Interviewer: The target is a helix-turn-helix transcriptional regulator from a Candidatus Bathyarchaeota archaeon: MEENLKKEIVQHITKNLLDIQILRIINKQPTWGYQIKKQIEAMSGLKIRHGALYPLLQKLENKGLITSQKQQQGKRTRKMYTLTEKEKNT

The starting nanobody, numbered sequentially, is: QVQLQESGGGLVQAGGSLRLSCVASGRDFSDDYMVWFRQAPGKERKFVAAIFEGEIDYAESVKGRFTISRDNAKNTVHLQMNSLKPEDTAVYYCHSIDPDSEDQYWGKGTQVTVSS

Here is the predicted structure of the unmutated complex.
Amino acid sequence: MEENLKKEIVQHITKNLLDIQILRIINKQPTWGYQIKKQIEAMSGLKIRHGALYPLLQKLENKGLITSQKQQQGKRTRKMYTLTEKEKNT
Amino acid sequence: QVQLQESGGGLVQAGGSLRLSCVASGRDFSDDYMVWFRQAPGKERKFVAAIFEGEIDYAESVKGRFTISRDNAKNTVHLQMNSLKPEDTAVYYCHSIDPDSEDQYWGKGTQVTVSS
């Protein structure tokens, strides 16, 4: 197997697993994008680029699996994600 | 009110160098992800480099040739581009992302043209 093909296969598998991991993290508790990034990196040992995470969160929201709301937490405004009723029932 | 303004583009021969700057205004960007993207004519906008705190990332095609840096006192991000190739010809965009609110901003871009 060519080295470029191996990289393509690993990237494809990692991307699909990210969706599941993101949903599991949000299912445990509402959270925000940076915290999701940190949790996945801690579990997997892989660094996640900002360019991979945020479009994926937007894709999941566009599909109706998660929703977001900005919330004031102390002096910070955070975009908090929760599962939709659609995803909870699946 | 919030603005990102790129500068430093131009025409340069292959093998040459350019230094791009992105000046942010309207708020403090010290805690933002700051990103350079580029877009060649008729192509999709592509990631070039990013900086967040001490974490730096490069697209593989520019690694070793480009250097991203930031000067938080001046609210400015730089992209030093060395060993330029015709394939680097594009409009270069500055982009910011607040990691908490996910508010995002784009600059208007600066043209880089690398001739053979």

What is the site like?

Designer: The target presents helices bearing Tyr34, His50 and Tyr54, a loop bearing Arg49, and strands rich in lysine and arginine. All structures and outcomes here are computed, without experimental confirmation. Each step is compared with the parent sequence, the best design so far.

Interviewer: What would you expect from Tyr33Ser, in the binder's CDR1?

Designer: Expect roughly unchanged binding, so the parent stays. Serine touches target His50 as tyrosine does, while binder Phe52 gains contact with His50 and binder Glu53 hydrogen-bonds to target Tyr34. The large ring seems dispensable.

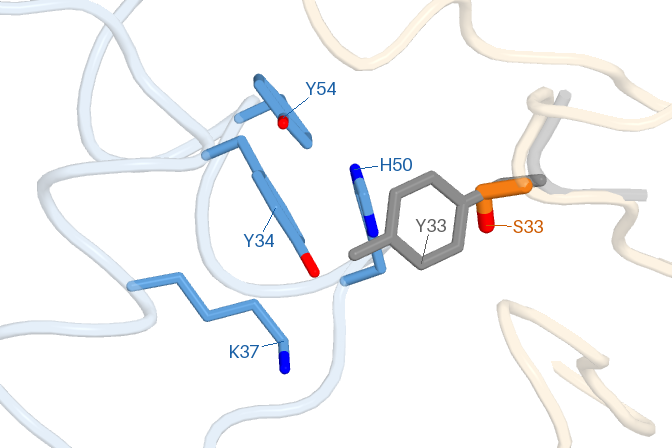
Tyr33Ser near target Tyr34 and His50, with the old side chain gray, the new orange and target residues blue. Here and below, any dashes link polar atoms that lie close in one sampled model; only those that persist from model to model count as bonds in the text.

Interviewer: Does Pro99Leu, in CDR3, strengthen, weaken or preserve binding?

Designer: Weakens, by this estimate. Proline rests against target Tyr34, and the leucine variant has no reliable pose. Proline's rigidity may help shape the loop.

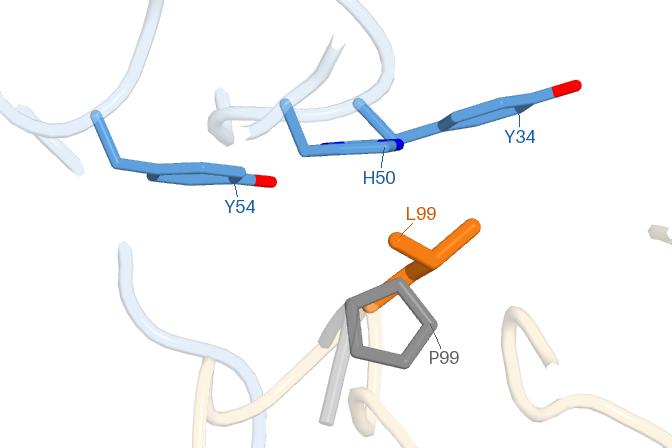
Pro99Leu near target Tyr34, His50 and Tyr54.

Interviewer: Up, down or flat after Asp100Ser?

Designer: Down, the prediction says. This CDR3 aspartate forms salt bridges with target Arg76 and Arg78. Serine's placement is uncertain, but it lacks the charge for either.

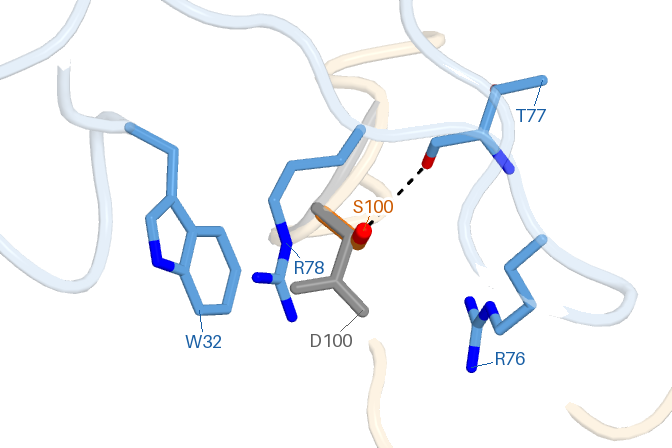
Asp100Ser near target Arg76 and Arg78.

Interviewer: How does a variant combining Tyr33Asn, Ala50Ser, Phe52Tyr and Pro99Asn compare?

Designer: It falls short in predicted affinity, with no dependable pose. Three swaps alter residues touching target His50 or Tyr34, while Ala50 has no steady contact. The blame cannot be divided.

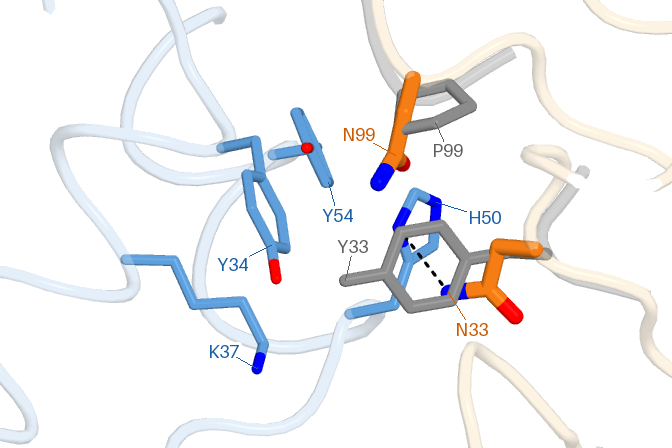
Pro99Asn and Tyr33Asn near target Tyr34 and His50.

Interviewer: What would you expect from Asp57Asn, in CDR2?

Designer: Expect weaker binding, likely. Aspartate forms a salt bridge with target Arg49. Asparagine is similar in shape but neutral, and its pose is unresolved, suggesting the charge matters here.

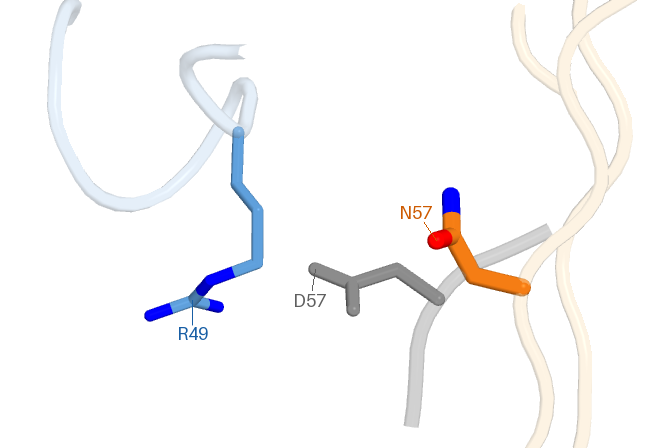
Asp57Asn beside target Arg49.

Interviewer: What is your estimate for Tyr33Leu, Phe52Trp, Tyr58Glu and Asp103Tyr together?

Designer: They weaken binding greatly, by this estimate. The original residues meet target His50, Tyr34, Arg49 and Lys70, respectively, and no convincing pose emerges. Losing the Lys70 salt bridge is one possible cause among several.

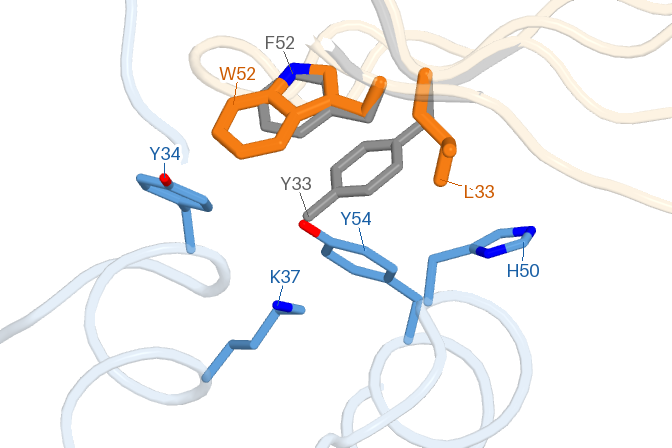
Tyr33Leu and Phe52Trp, overlaid on the parent's pose, near target Tyr34 and His50.

Interviewer: Up, down or flat after Tyr58Glu alone?

Designer: Flat, as modelled, so the parent stays. Tyr58, in CDR2, has a backbone hydrogen bond to target Arg49, which glutamate only grazes. That bond seems expendable, and this swap alone doesn't explain the previous loss.

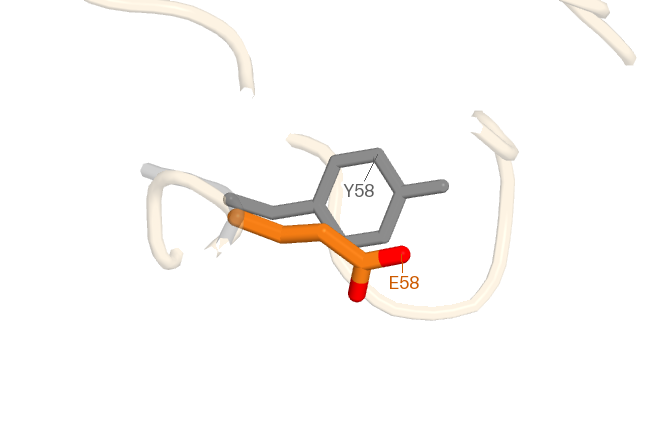
Tyr58Glu, with no target residue near enough to draw.

Interviewer: How does the combination of Asp28Thr, Ile56Pro, Ser101Thr and Glu102Asp compare?

Designer: Its predicted affinity falls far short. Asp28 and Ile56 make no steady contacts. In CDR3, Ser101 pairs backbones with target Thr77, and Glu102 bonds to target Lys79 and Tyr81. The variant has no trustworthy pose, and no single swap can be blamed.

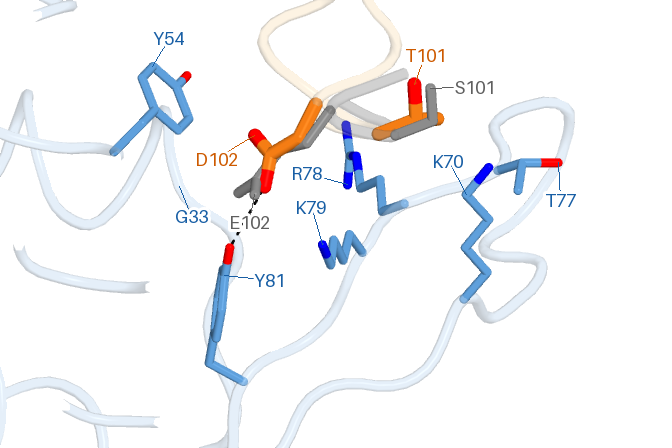
Glu102Asp and Ser101Thr near target Thr77, Lys79 and Tyr81.

Interviewer: What would you expect from Tyr33Glu, Val35Gln, Ile56Pro and Ser101Thr?

Designer: Expect much stronger binding; this becomes the parent. Tyr33 and Val35 simply lie against target His50. Now Glu33 touches target Arg49 and His50 and hydrogen-bonds to the backbone of His50 and Gly51, while Gln35 hydrogen-bonds to Arg49. Pro56 makes no steady contact, and Thr101 still touches target Thr77, without the backbone bond. Binder Phe52 and Glu53 gain contacts, though Asp57 stops packing against Arg49. The new polar bonds plausibly help, but the swaps share the credit.

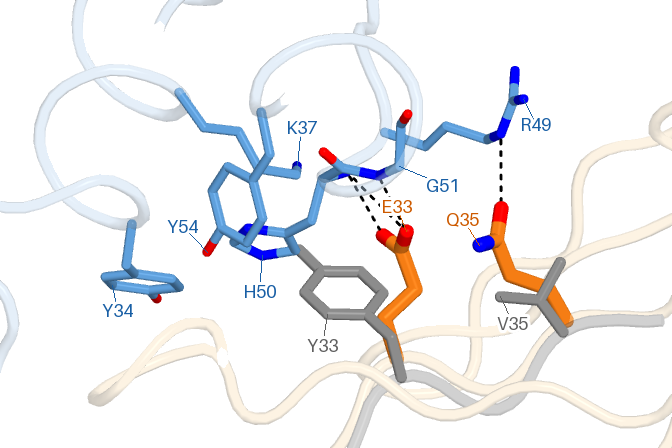
Tyr33Glu and Val35Gln near target Arg49, His50 and Gly51.

Interviewer: Does Thr101Gln strengthen, weaken or preserve binding?

Designer: Weakens it sharply, by this estimate. Threonine lies against target Thr77, whereas glutamine leaves the pose unsettled. Serine and threonine both fit, so a short side chain may be needed.

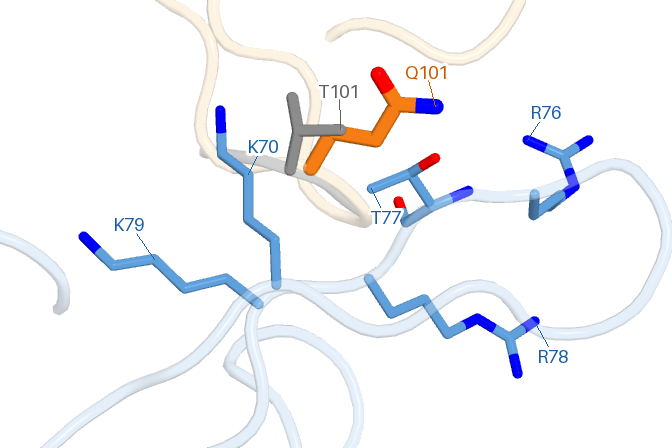
Thr101Gln, overlaid on the parent's pose, near target Thr77.

Interviewer: Up, down or flat after Phe52Lys?

Designer: Far down, in the prediction. This CDR2 ring touches target Tyr34, Lys37 and His50; lysine keeps only Tyr34. Binder Glu33 and Gln35 also lose contacts with Arg49, and Glu33 its bond to Gly51. A flexible cation probably suits this basic surface poorly.

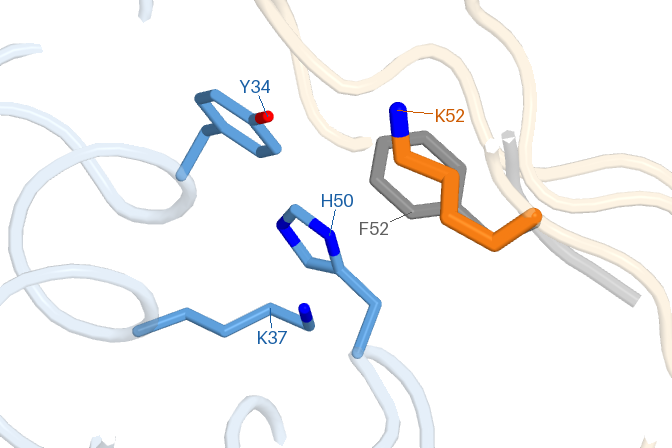
Phe52Lys near target Tyr34, Lys37 and His50.

Interviewer: How does the reversal Glu33Tyr compare with the parent?

Designer: It falls far short in computed affinity, with no credible pose. Tyrosine probably cannot reproduce glutamate's bonds to the target backbone at His50 and Gly51. This isolates Glu33 as important in this parent.

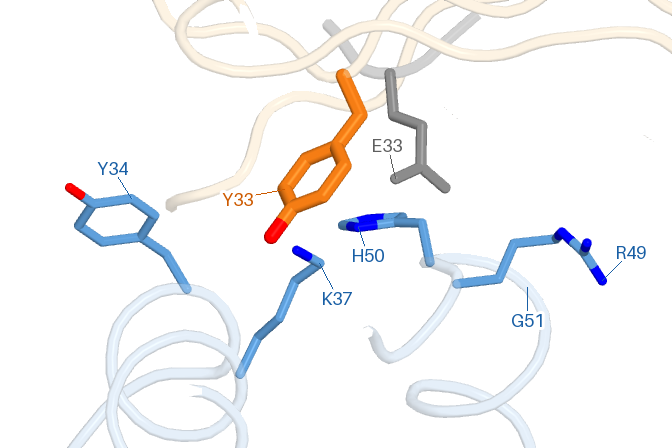
Glu33Tyr near target Arg49, His50 and Gly51.

Interviewer: What would you expect from Glu53Ile, in CDR2?

Designer: Expect much weaker binding. Glutamate hydrogen-bonds to target Tyr34 and forms a salt bridge with Lys38; isoleucine can do neither and just brushes Tyr34. Binder Phe52 and Pro99 also lose contacts, and a new backbone bond from Glu55 to target Lys47 apparently cannot compensate.

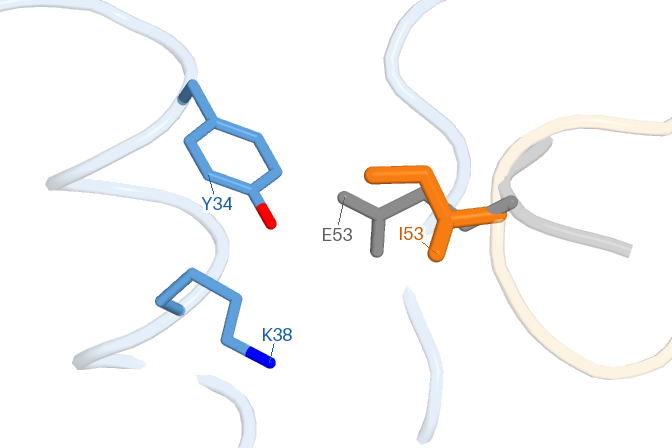
Glu53Ile near target Tyr34 and Lys38.

Interviewer: Does Glu102Asp alone strengthen, weaken or preserve binding?

Designer: Strengthens, by this estimate, and it is carried forward. The shorter acid gives up the salt bridge with target Lys79, keeps the Tyr81 hydrogen bond and adds one to His50. Binder Pro99 trades a backbone bond to target Tyr54 for one to Tyr34, and Asp100 bonds to target Trp32, so the loop may sit better. This swap was in an earlier losing combination, which shows how little a group says about each member.

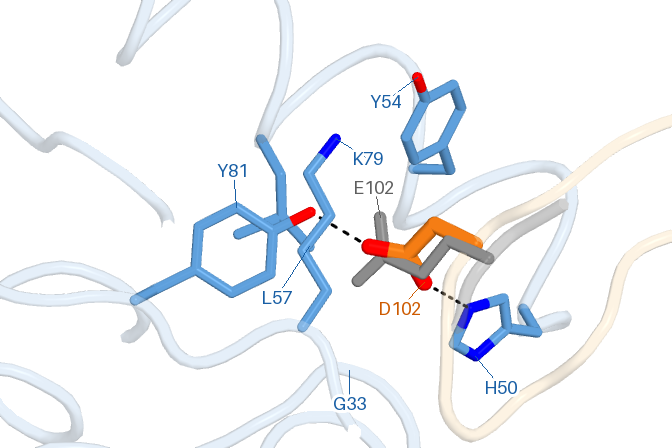
Glu102Asp near target His50, Lys79 and Tyr81.

Interviewer: Up, down or flat after Asp102Tyr?

Designer: Up, as modelled, giving a new parent. Tyrosine leaves target Lys79 and Tyr81, keeps a hydrogen bond to His50, and nestles against Gly33, His50, Tyr54 and Leu57. Filling that largely nonpolar space seems worth more than the charge.

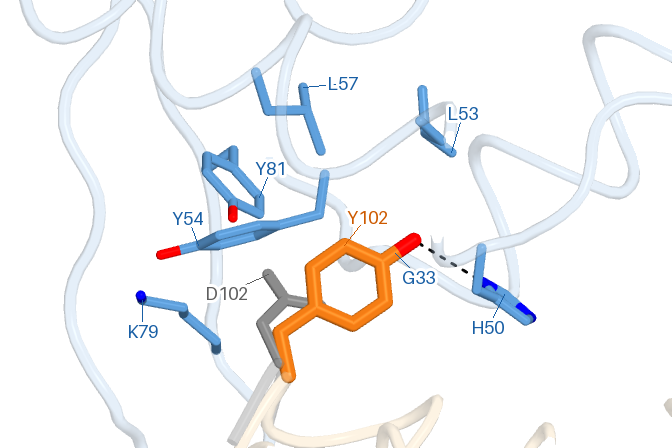
Asp102Tyr among target Gly33, His50, Tyr54 and Leu57.

Interviewer: How does Glu55Lys, in CDR2, compare?

Designer: It closely matches the parent in predicted affinity and is not kept. The salt bridge with target Lys47 disappears, and lysine finds no steady partner. That bridge apparently contributes little.

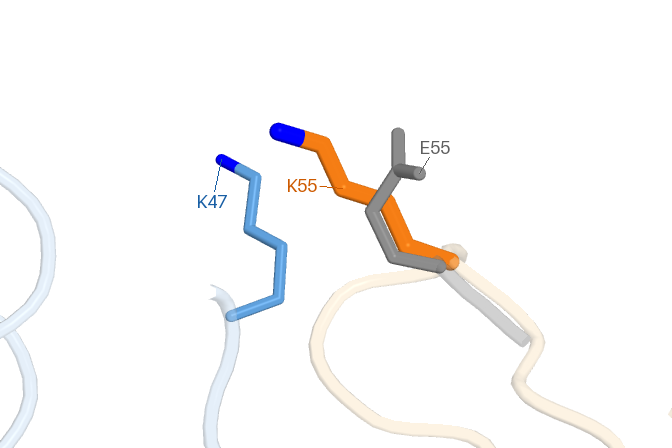
Glu55Lys near target Lys47.

Interviewer: What would you expect from Tyr102Val?

Designer: Expect far weaker binding. Valine touches only target Tyr54 and Lys79, and binder Pro99 loses its hold on target Tyr34. Valine lacks tyrosine's reach and the hydrogen bonding available to glutamate, aspartate and tyrosine, so hydrophobicity alone seems insufficient.

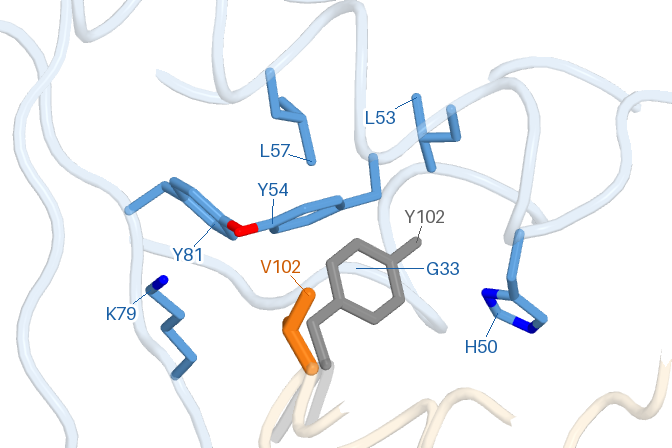
Tyr102Val near target His50, Tyr54 and Lys79.

Interviewer: Does Glu33Leu strengthen, weaken or preserve binding?

Designer: Weakens it greatly, by this estimate, leaving no reliable pose. Leucine is roughly glutamate's size, but its side chain cannot hydrogen-bond to the target backbone at His50 and Gly51. With the tyrosine result, that points to the carboxylate.

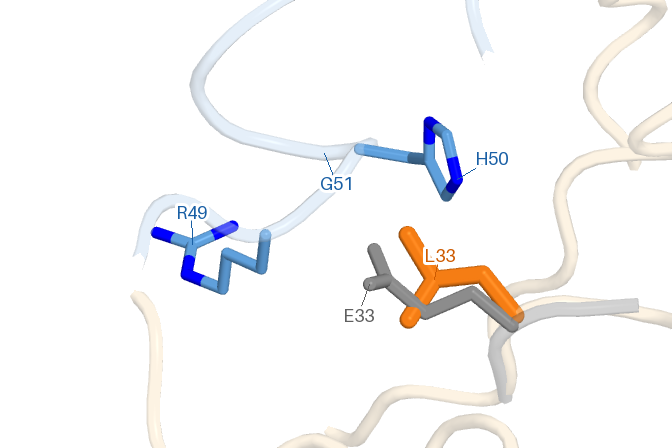
Glu33Leu, overlaid on the parent's pose, near target Arg49, His50 and Gly51.

Interviewer: Which design comes out best overall?

Designer: The one carrying Tyr33Glu, Val35Gln, Ile56Pro, Ser101Thr and Glu102Tyr. It has a confidently modelled interface and is predicted to bind far better than the start: QVQLQESGGGLVQAGGSLRLSCVASGRDFSDDEMQWFRQAPGKERKFVAAIFEGEPDYAESVKGRFTISRDNAKNTVHLQMNSLKPEDTAVYYCHSIDPDTYDQYWGKGTQVTVSS

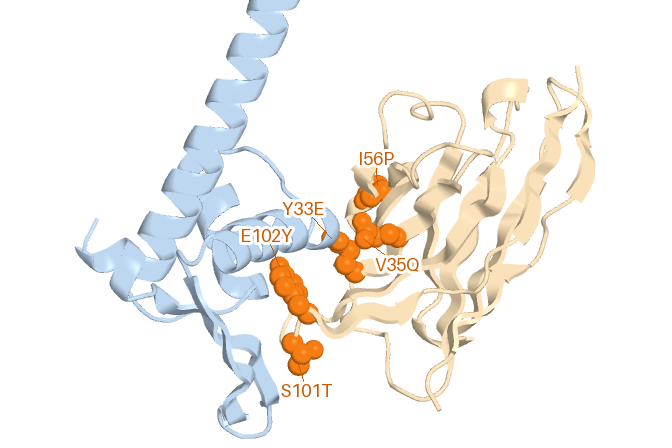
The final complex, target pale blue and binder pale orange, with changed side chains as orange spheres.

Interviewer: What does this target want from a binder?

Designer: The predictions favor acids with specific partners: binder Glu33 at the backbone of target His50 and Gly51, Glu53 at Tyr34 and Lys38, and Asp100 at Arg76 and Arg78. Binder Asp57 matters in the starting design, while the charge at 55 seems optional. Gln35 bonds to target Arg49, though its own contribution is never isolated.

Around target His50, they favor aromatic rings at binder 52 and 102, the latter able to hydrogen-bond. They also favor proline at 99 and a short side chain at 101. They disfavor replacing the key acids with uncharged residues, putting lysine at 52, lengthening 101 or shrinking 102 to a small nonpolar residue.